Designing a nanobody against a PilZ domain-containing protein

Target, a PilZ domain-containing protein from unclassified Elusimicrobiota: MSERLYDSYERKYKRASTAILLDMAPVDSLTRKSRGCIVDLSLGGMAVESETDYKMDREILLSINLPIRITGKIVRKEWNTQENLYNYGIEYTKISFFDKLRLKKYVKTLIKLLTGARS

Starting nanobody binder, numbered sequentially along its chain: EVQLVESGGGLVQAGGSLRLSCAASGFTGRVGLMTWYRQAPGKEREWVAAILGDDVTEYADSVKGRFTISRDNSKNTVYLQMNSLKPEDTAVYYCNVRRFRLRGPPLEYWGQGTQVTVSS

Computed backbone of the complex, before any changes:
């Protein structure tokens, strides 16, 4: 039985949703992990939605797809009244050269996943 | 109200250049993934170029090396610089925004499109 177009779209959405998730933990409290969703991402910073209340200027360990680890500082914090979530702007403060290469590859893969050809 | 407005289309000779713009308004916070698609007469809509953030880009093979996507996050505007245009680039060009959320399906928005016509 051929896969329905709607079912194919649902599976692509589920994969994209998983790919944009990250783990967050304060650098001084690494056992206090939380989940975030990447809304926007560059090689120098990211925008994240999270349920967790973090203070401005707090340093957070960001873990993406498990070989990529980034330390970043919260430089913008807004409450999203429509979603009841925090929107954070995060500037990277520590990322290795090798993880920067991995991040570039990850973002290109994410773009392809999000923009894939319509079936 | 969220709106995407494309501009910069027109008629140009083969080998020429055009710069398309897409202004995004009505968003709270960052816009997310900004993408250009195009649709030529009698063909399906196809992906052209995408940018996430301000510095990571991808291009369809047919335009790579000729087109450059960029964005100005202070204006929530994405640009497509199109050089070395060919008649095969003739299409309506559409701006698209995709924004992921922690809960629920991604939000997707489309502009109305802008016509690009490349004459030989």
């Amino acid at each position: 039985m051929s896969e329905r177009l709607y079912d194919s779209y649902e599976r692509k959405y589920k994969r994209a949703s998983t790919a944009i998730l990250l783990d967050m933990a304060p650098v001084d409290s690494l056992t206090r992990k939380s989940r975030g969703c990447i809304v926007d991402l560059s090689l120098g910073g990211m925008a994240v939605e999270s349920e967790t209340d973090y203070k401005m200027d707090r340093e957070i360990l960001l873990s993406i797809n498990l070989p990529i680890r980034i330390t970043g500082k919260i430089v913008r914090k807004e409450w999203n009244t429509q979603e009841n979530l925090y929107n954070y702007g995060i500037e990277y403060t520590k990322i290795s050269f090798f993880d920067k290469l991995r991040l570039k590859k990850y973002v290109k893969t994410l773009i392809k996943l999000l923009t894939g050809a319509r079936s | 109200e969220v709106q995407l407005v494309e501009s910069g289309g027109g008629l140009v000779q083969a080998g020429g250049s055009l710069r398309l713009s897409c202004a995004a308004s009505g968003f709270t916070g960052r816009v997310g993934l900004m993408t250009w698609y195009r649709q030529a007469p009698g063909k399906e809509r196809e992906w052209v170029a995408a940018i996430l953030g301000d510095d990571v880009t991808e291009y369809a093979d047919s335009v790579k090396g000729r087109f450059t996507i960029s964005r100005d996050n202070s204006k929530n505007t994405v640009y497509l610089q199109m050089n070395s245009l060919k008649p095969e680039d003739t299409a309506v060009y559409y701006c698209n925004v995709r924004r992921f959320r922690l809960r629920g399906p991604p939000l997707e928005y489309w502009g109305q499109g802008t016509q690009v016509t490349v004459s030989s």

All structures and binding effects described here are computed predictions, not measurements.

1. What do Thr57Ser/Glu58Asp do in the binder's CDR2? Prediction: a gain, and both changes are kept. Thr57 loses its backbone hydrogen bond to target Lys108, and the serine only grazes the target. The shorter acid at 58 still rests on target Ile111 but moves its salt bridge from Lys108 to Lys112. That pairing may suit this helix better, though neither change is tested alone.

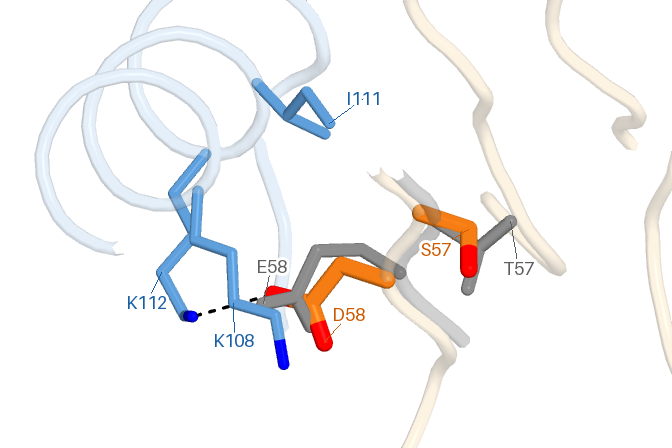
Thr57Ser/Glu58Asp near target Lys108, Ile111 and Lys112, with old side chains gray, new ones orange and target residues blue. The close-ups each come from a single predicted structure, whose polar contacts are dashed; some don't hold up in repeat predictions, and the text doesn't count them.

2. How does the binder take Gly32Asp/Asp55Asn, in CDR1 and CDR2? Prediction: a large loss, with no reliable binding pose. Gly32 sits at the edge of target Val39 and Asp40, where an added acid could bring crowding and repulsion. Asp55 lies against the target's Ser42 and Leu43 and hydrogen-bonds to the Leu43 backbone. Either change could be responsible, and both are dropped.

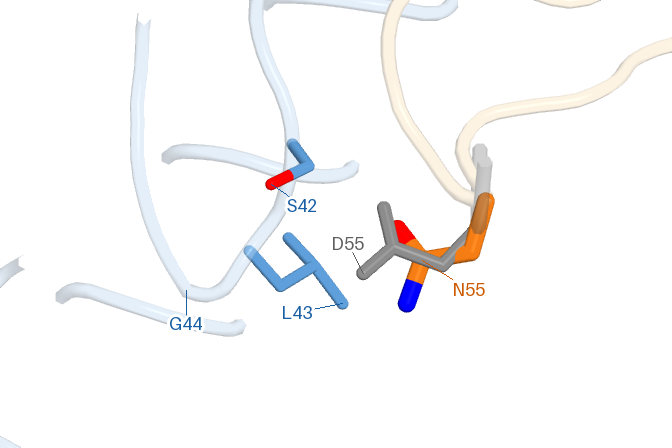
Asp55Asn, laid onto the earlier design's pose, beside target Ser42, Leu43 and Gly44.

3. What happens with Gly32Glu alone? Prediction: again a large loss, and no dependable pose. This time the cost belongs to binder position 32. Glycine probably fits beside target Val39 and Asp40 because it needs so little room and carries no charge, though its backbone flexibility may also matter. It stays.

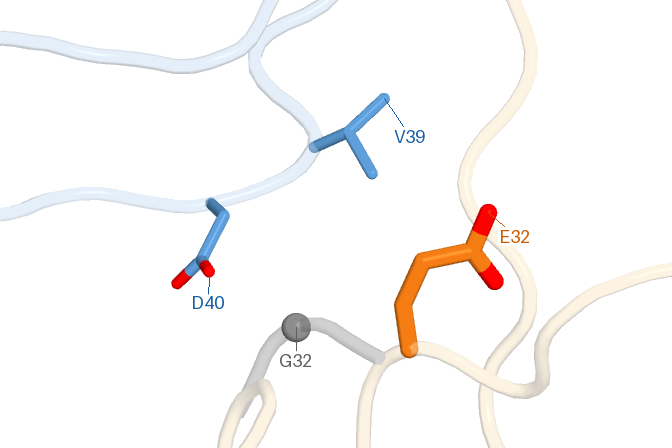
Gly32Glu beside target Val39 and Asp40.

4. What follows from Arg30Ser in CDR1? Prediction: no appreciable change. Arg30 touches target Ala47 and forms a salt bridge with Asp40, but also lies near the like charge of target Arg76. Serine keeps only a contact with Asp40, so the lost attraction and the relieved repulsion may cancel. Arg30 is retained.

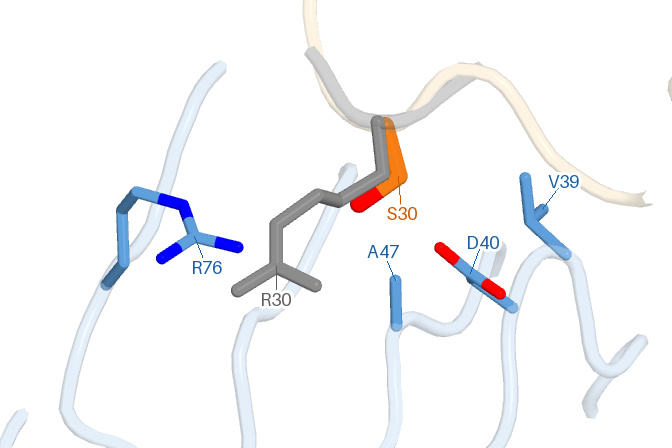
Arg30Ser among target Val39, Asp40, Ala47 and Arg76.

5. How does Leu52Val in CDR2 fare? Prediction: binding stays about level. Both side chains meet target Leu41 and Val107. Valine gives up target Asp40 and picks up Ile111, which binder Ala50 now touches too. This hydrophobic patch seems to tolerate a smaller side chain without rewarding it, and Leu52 stays.

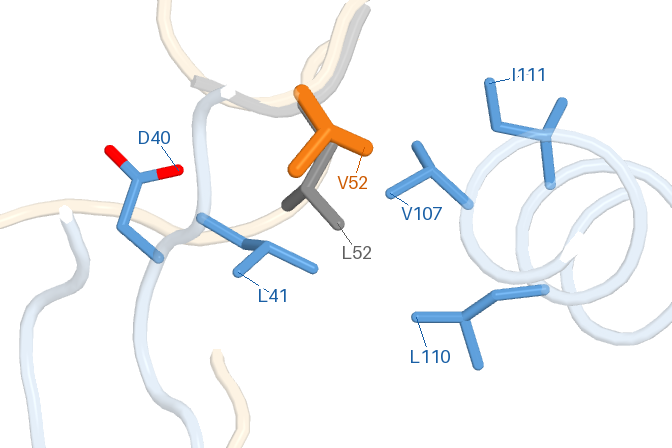
Leu52Val facing target Asp40, Leu41, Val107, Leu110 and Ile111.

6. What comes of Val56Trp/Pro106Trp, in CDR2 and CDR3? Prediction: neither gain nor loss. Compared with valine, Trp56 adds target Ser42 and Leu103 and leaves Lys108. Trp106 keeps the proline's contact with target Tyr13, adds a backbone hydrogen bond to it, and reaches Ala16, Ser17 and Leu114. However, binder Leu52, Leu102 and Pro105 each lose a contact, so the bulk may displace as much as it adds. Neither change is kept.

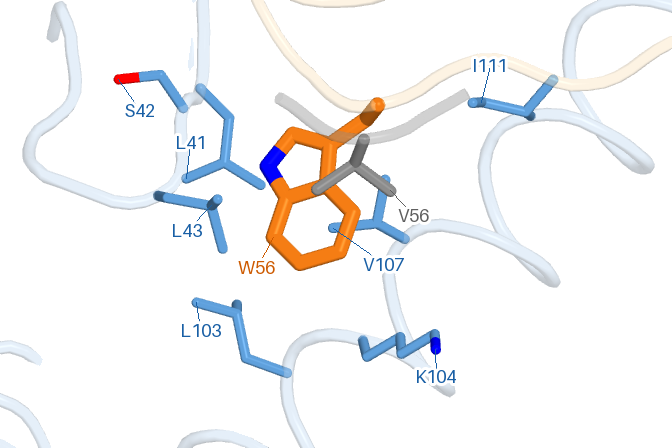
Val56Trp near target Ser42, Leu43, Leu103, Lys104 and Val107.

7. What is the effect of Gly32Val/Leu52Tyr? Prediction: a large loss, so the pair is discarded. Val32 presses on target Val39 and Asp40, which glycine only brushes, and binder Arg30 loses its packing against Asp40 and Ala47. Tyr52 holds target Leu41 and Val107 while trading Asp40 for Ile111. Given candidate 3, crowding at 32 is a plausible cause even without a charge, but the tyrosine may share the blame.

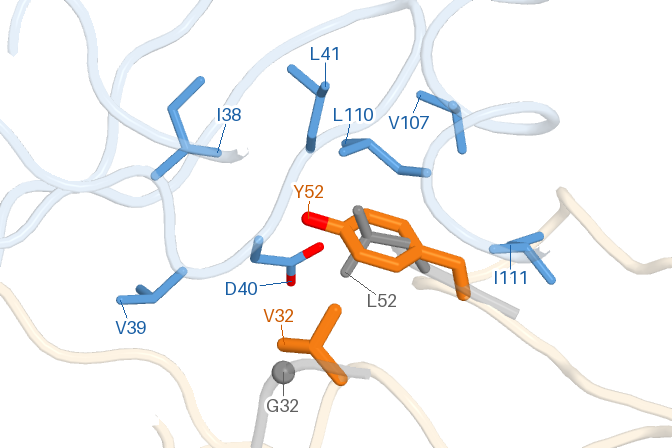
Gly32Val/Leu52Tyr near target Val39, Asp40, Leu41, Val107 and Ile111.

8. Where does Leu52Phe lead? Prediction: a gain, making this the best design so far. The ring keeps leucine's contacts with target Asp40, Leu41 and Val107 and adds Ile20, Ile38, Val39 and Ile111. It appears to fill the hydrophobic space between the target's strand and helix more fully. Binder Asp54 also gains a backbone hydrogen bond with target Leu41, and framework Trp47 bonds to target Thr115.

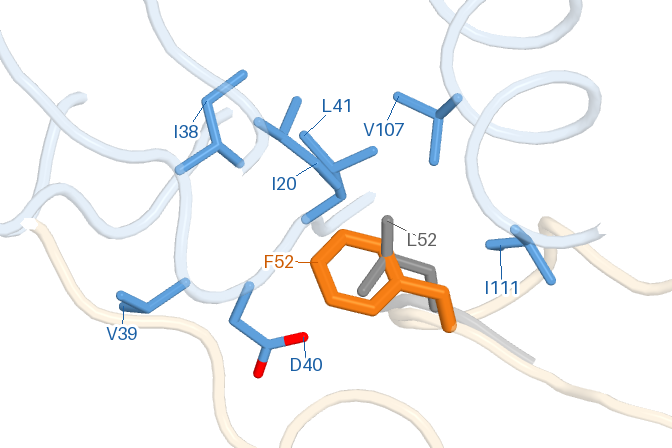
Leu52Phe among target Ile20, Ile38, Val39, Asp40, Leu41, Val107 and Ile111.

9. What do Val56Thr/Arg98Ile bring to CDR2 and CDR3? Prediction: a large loss. Val56 lies along target Lys104, Val107 and Lys108, whereas the more polar threonine touches Leu43 and hydrogen-bonds to Lys104. Ile98 keeps the arginine's contact with target Thr115 and adds Ile111. The binder shifts, breaking its Arg30 salt bridge to target Asp40. The new hydrogen bond may be a poor trade for nonpolar packing, though this pair cannot settle that. Both are dropped.

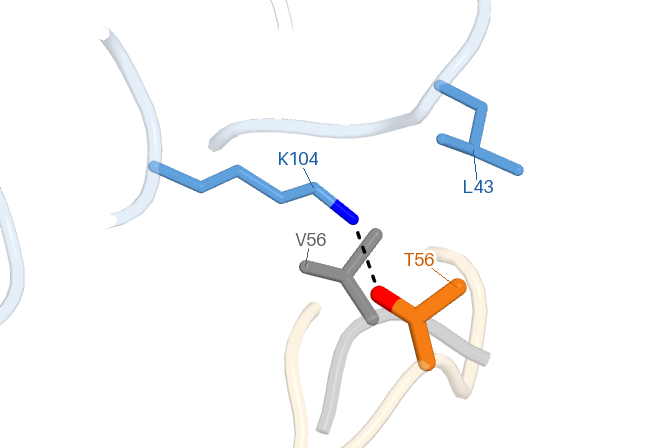
Val56Thr near target Leu43 and Lys104, with the old binder laid onto the new pose.

10. How do Asp58Glu/Arg103Pro, in CDR2 and CDR3, compare? Prediction: a loss, and neither is adopted. Glu58 moves the salt bridge from target Lys112 back to Lys108. Pro103 still touches target Leu85 but lacks the arginine's salt bridge to Glu51 and hydrogen bond to the Glu83 backbone. Removing a positive charge from this acidic patch is a likely cost, and reversing part of candidate 1 may add to it.

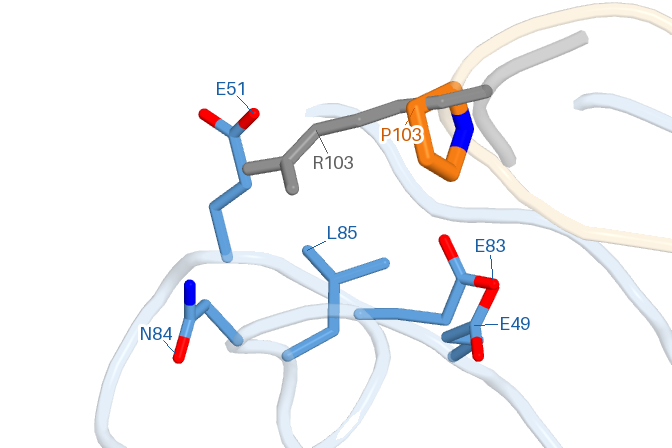
Arg103Pro near target Glu49, Glu51, Glu83, Asn84 and Leu85.

11. What about Asp58Tyr/Arg103His at the same positions? Prediction: this too is a loss. Tyr58 lies against target Lys108 and Lys112 without a salt bridge. His103, shorter than arginine and mostly uncharged, keeps only target Leu85. Framework Tyr37 and Trp47 also lose their hydrogen bonds to target Thr115. The charge pairs seem useful, although their separate worth is unknown, and Asp58 and Arg103 stay.

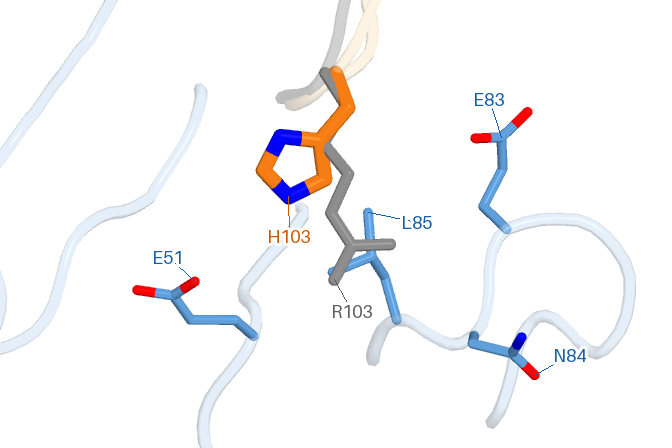
Arg103His near target Glu51, Glu83, Asn84 and Leu85.

12. What results from Asp55Phe/Leu102Phe, in CDR2 and CDR3? Prediction: essentially no difference. Phe55 exchanges a salt bridge with target Lys104 for packing across Leu41, Ser42, Leu43, Leu103 and Lys104. Phe102 preserves the leucine's backbone hydrogen bond to target Glu49, adds Arg35 and leaves Ser50. Meanwhile, binder Phe52 loses target Val39 and Ile111. These trades may balance out, and the changes are set aside.

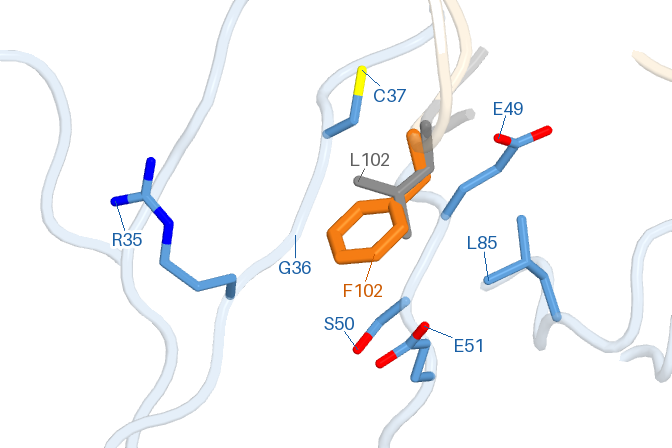
Leu102Phe near target Arg35, Gly36, Cys37, Glu49, Glu51 and Leu85.

13. How does the binder respond to Thr35Lys/Val56Trp, in CDR1 and CDR2? Prediction: a loss, so neither carries forward. Thr35 hardly reaches target Thr115, while lysine lies against it and hydrogen-bonds to the Leu114 backbone. Trp56 leaves target Lys108 and spreads onto Leu41, Ser42, Leu43 and Ile111. The pose moves, and binder Trp47 loses its hold on target Thr115 and Ala117. The two larger side chains may together disturb the fit.

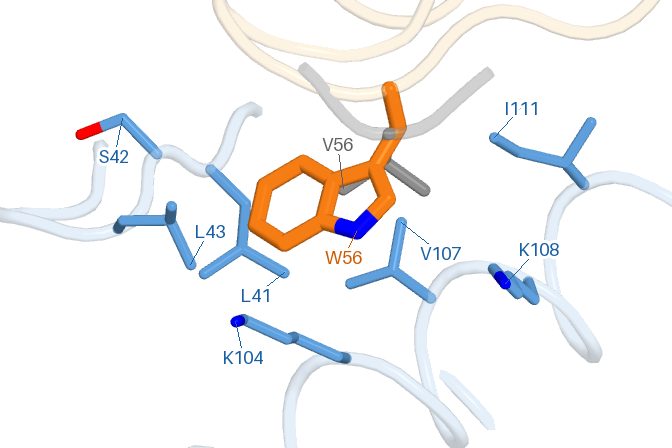
Val56Trp near target Leu41, Ser42, Leu43, Lys104, Val107, Lys108 and Ile111.

14. What does Arg98Ile do by itself? Prediction: little changes, and Arg98 is retained. The side chain's contact moves from target Thr115 to Leu114 as the binder shifts. Framework hydrogen bonds to Thr115 disappear, while binder Leu33 and Ala50 gain hydrophobic contacts. Because isoleucine is tolerated here, the predicted loss in candidate 9 probably comes from Val56Thr or from the combination.

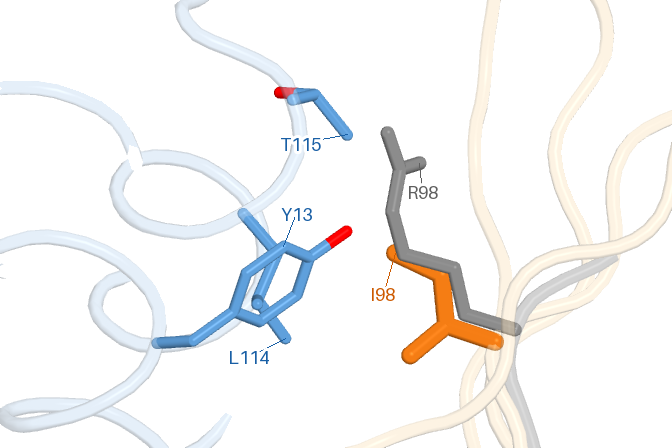
Arg98Ile near target Tyr13, Leu114 and Thr115.

15. What happens with Leu33Asp/Asp54Met, in CDR1 and CDR2? Prediction: a large loss, with no trustworthy pose. Leu33 rests on target Ile111, a nonpolar surface that should suit a charged aspartate poorly. Asp54 touches target Ser42 and bonds to Leu41 backbone to backbone, which methionine could in principle also do. That makes position 33 the likelier cause, though unproven. Both changes are dropped.

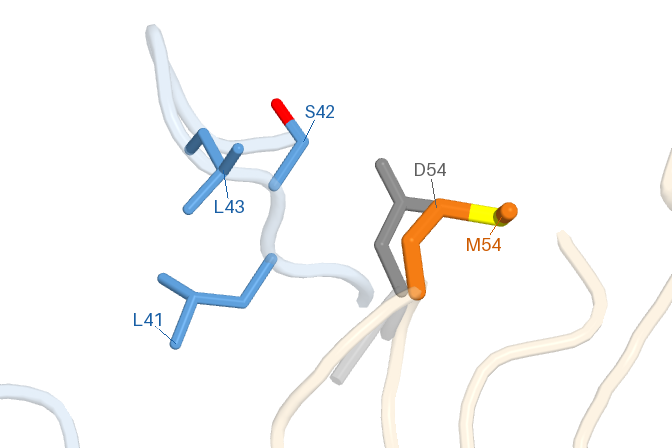
Asp54Met beside target Leu41, Ser42 and Leu43.

16. How do Phe52Met/Val56Ile play out in CDR2? Prediction: a gain, and this becomes the best design so far. Of the phenylalanine's partners, Met52 keeps only target Asp40, Leu41 and Val107. Ile56 retains target Val107 but turns from Lys104 and Lys108 toward Ser42 and Leu43, and framework Trp47 now reaches target Ile111. Flexible methionine and the slightly larger isoleucine may fit well together, but the contacts alone do not explain the result.

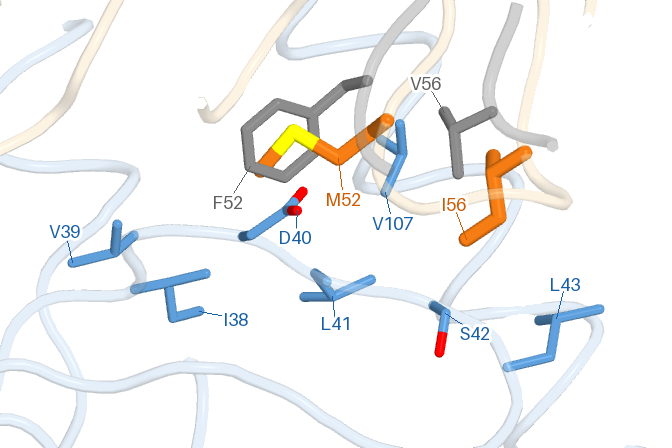
Phe52Met/Val56Ile near target Asp40, Leu41, Ser42, Leu43 and Val107.

17. What follows from Ile56Val/Ser57Ile? Prediction: a loss, leaving Ile56 and Ser57 in place. Val56 keeps target Leu43 and Val107 but no longer reaches Ser42. Ile57, like serine, only skims target Lys108. Binder Tyr37, Trp47 and Asp58 each lose a contact with the target helix. The extra carbon of Ile56 may help seat the loop, or the bulk at 57 may unsettle it.

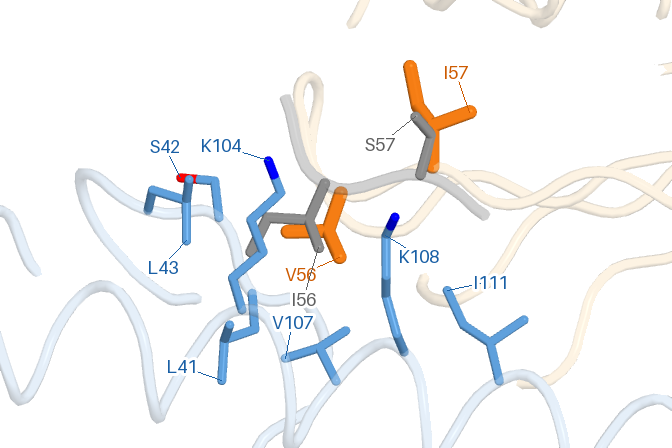
Ile56Val/Ser57Ile near target Ser42, Leu43, Val107 and Lys108.

18. What does Arg30Ser do in this setting? Prediction: no real change, as in candidate 4. Serine still touches target Asp40 but gives up the salt bridge and the contact with Ala47. Here no repulsion from target Arg76 is evident to offset that, which suggests that this salt bridge simply contributes little. Arg30 stays.

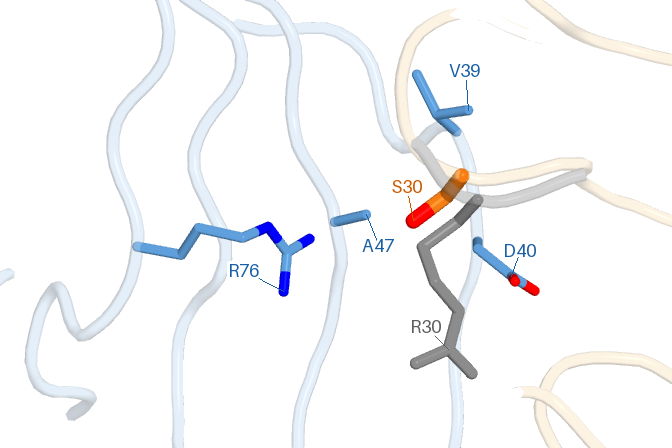
Arg30Ser beside target Val39, Asp40, Ala47 and Arg76.

The best design overall is candidate 16, carrying Leu52Met/Val56Ile/Thr57Ser/Glu58Asp. It shows a large predicted gain over the start, and its interface is modelled with confidence.

Final sequence: EVQLVESGGGLVQAGGSLRLSCAASGFTGRVGLMTWYRQAPGKEREWVAAIMGDDISDYADSVKGRFTISRDNSKNTVYLQMNSLKPEDTAVYYCNVRRFRLRGPPLEYWGQGTQVTVSS

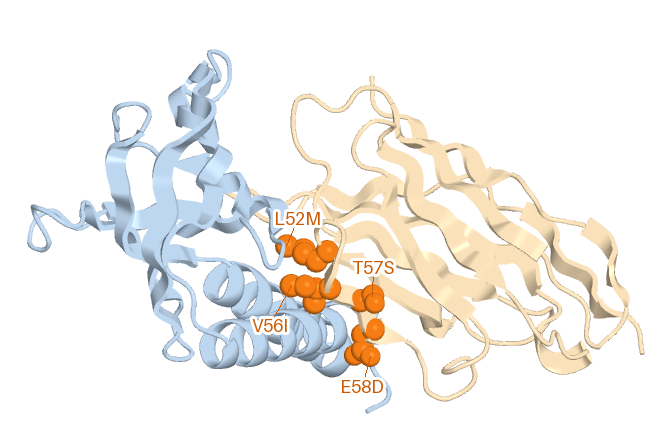
The whole final complex, with the target pale blue, the binder pale orange and side chains that differ from the start as orange spheres.

What does this target want from a binder? The predictions favor a close, mostly hydrophobic fit by CDR2 around target Leu41, Leu43 and Val107. Phenylalanine improves on leucine at binder position 52, and methionine there does better still when paired with Ile56. Ser57 with Asp58 is favored beside the lysines of the target helix. In the final model, binder Gly53 makes backbone hydrogen bonds with target Asp40 and Leu41, and framework Arg71 pairs with Asp40. Binder Leu33, Trp47 and Phe100 cover the helix's nonpolar face around Ile111 and Leu114, although their individual worth is untested.

In CDR3, the predictions favor keeping the long, positive Arg103 at target Glu51, alongside a hydrophobic residue at 102. Binder positions 30 and 98 look more forgiving. Above all, they favor keeping Gly32, since every candidate with a side chain there shows a large predicted loss. With less certainty, because these changes come in pairs, they also weigh against an acid at 33, lysine at 35, threonine at 56 and isoleucine at 57. Tryptophan at 56 widens the contact without a predicted gain in either pairing, so fit appears to matter more than bulk.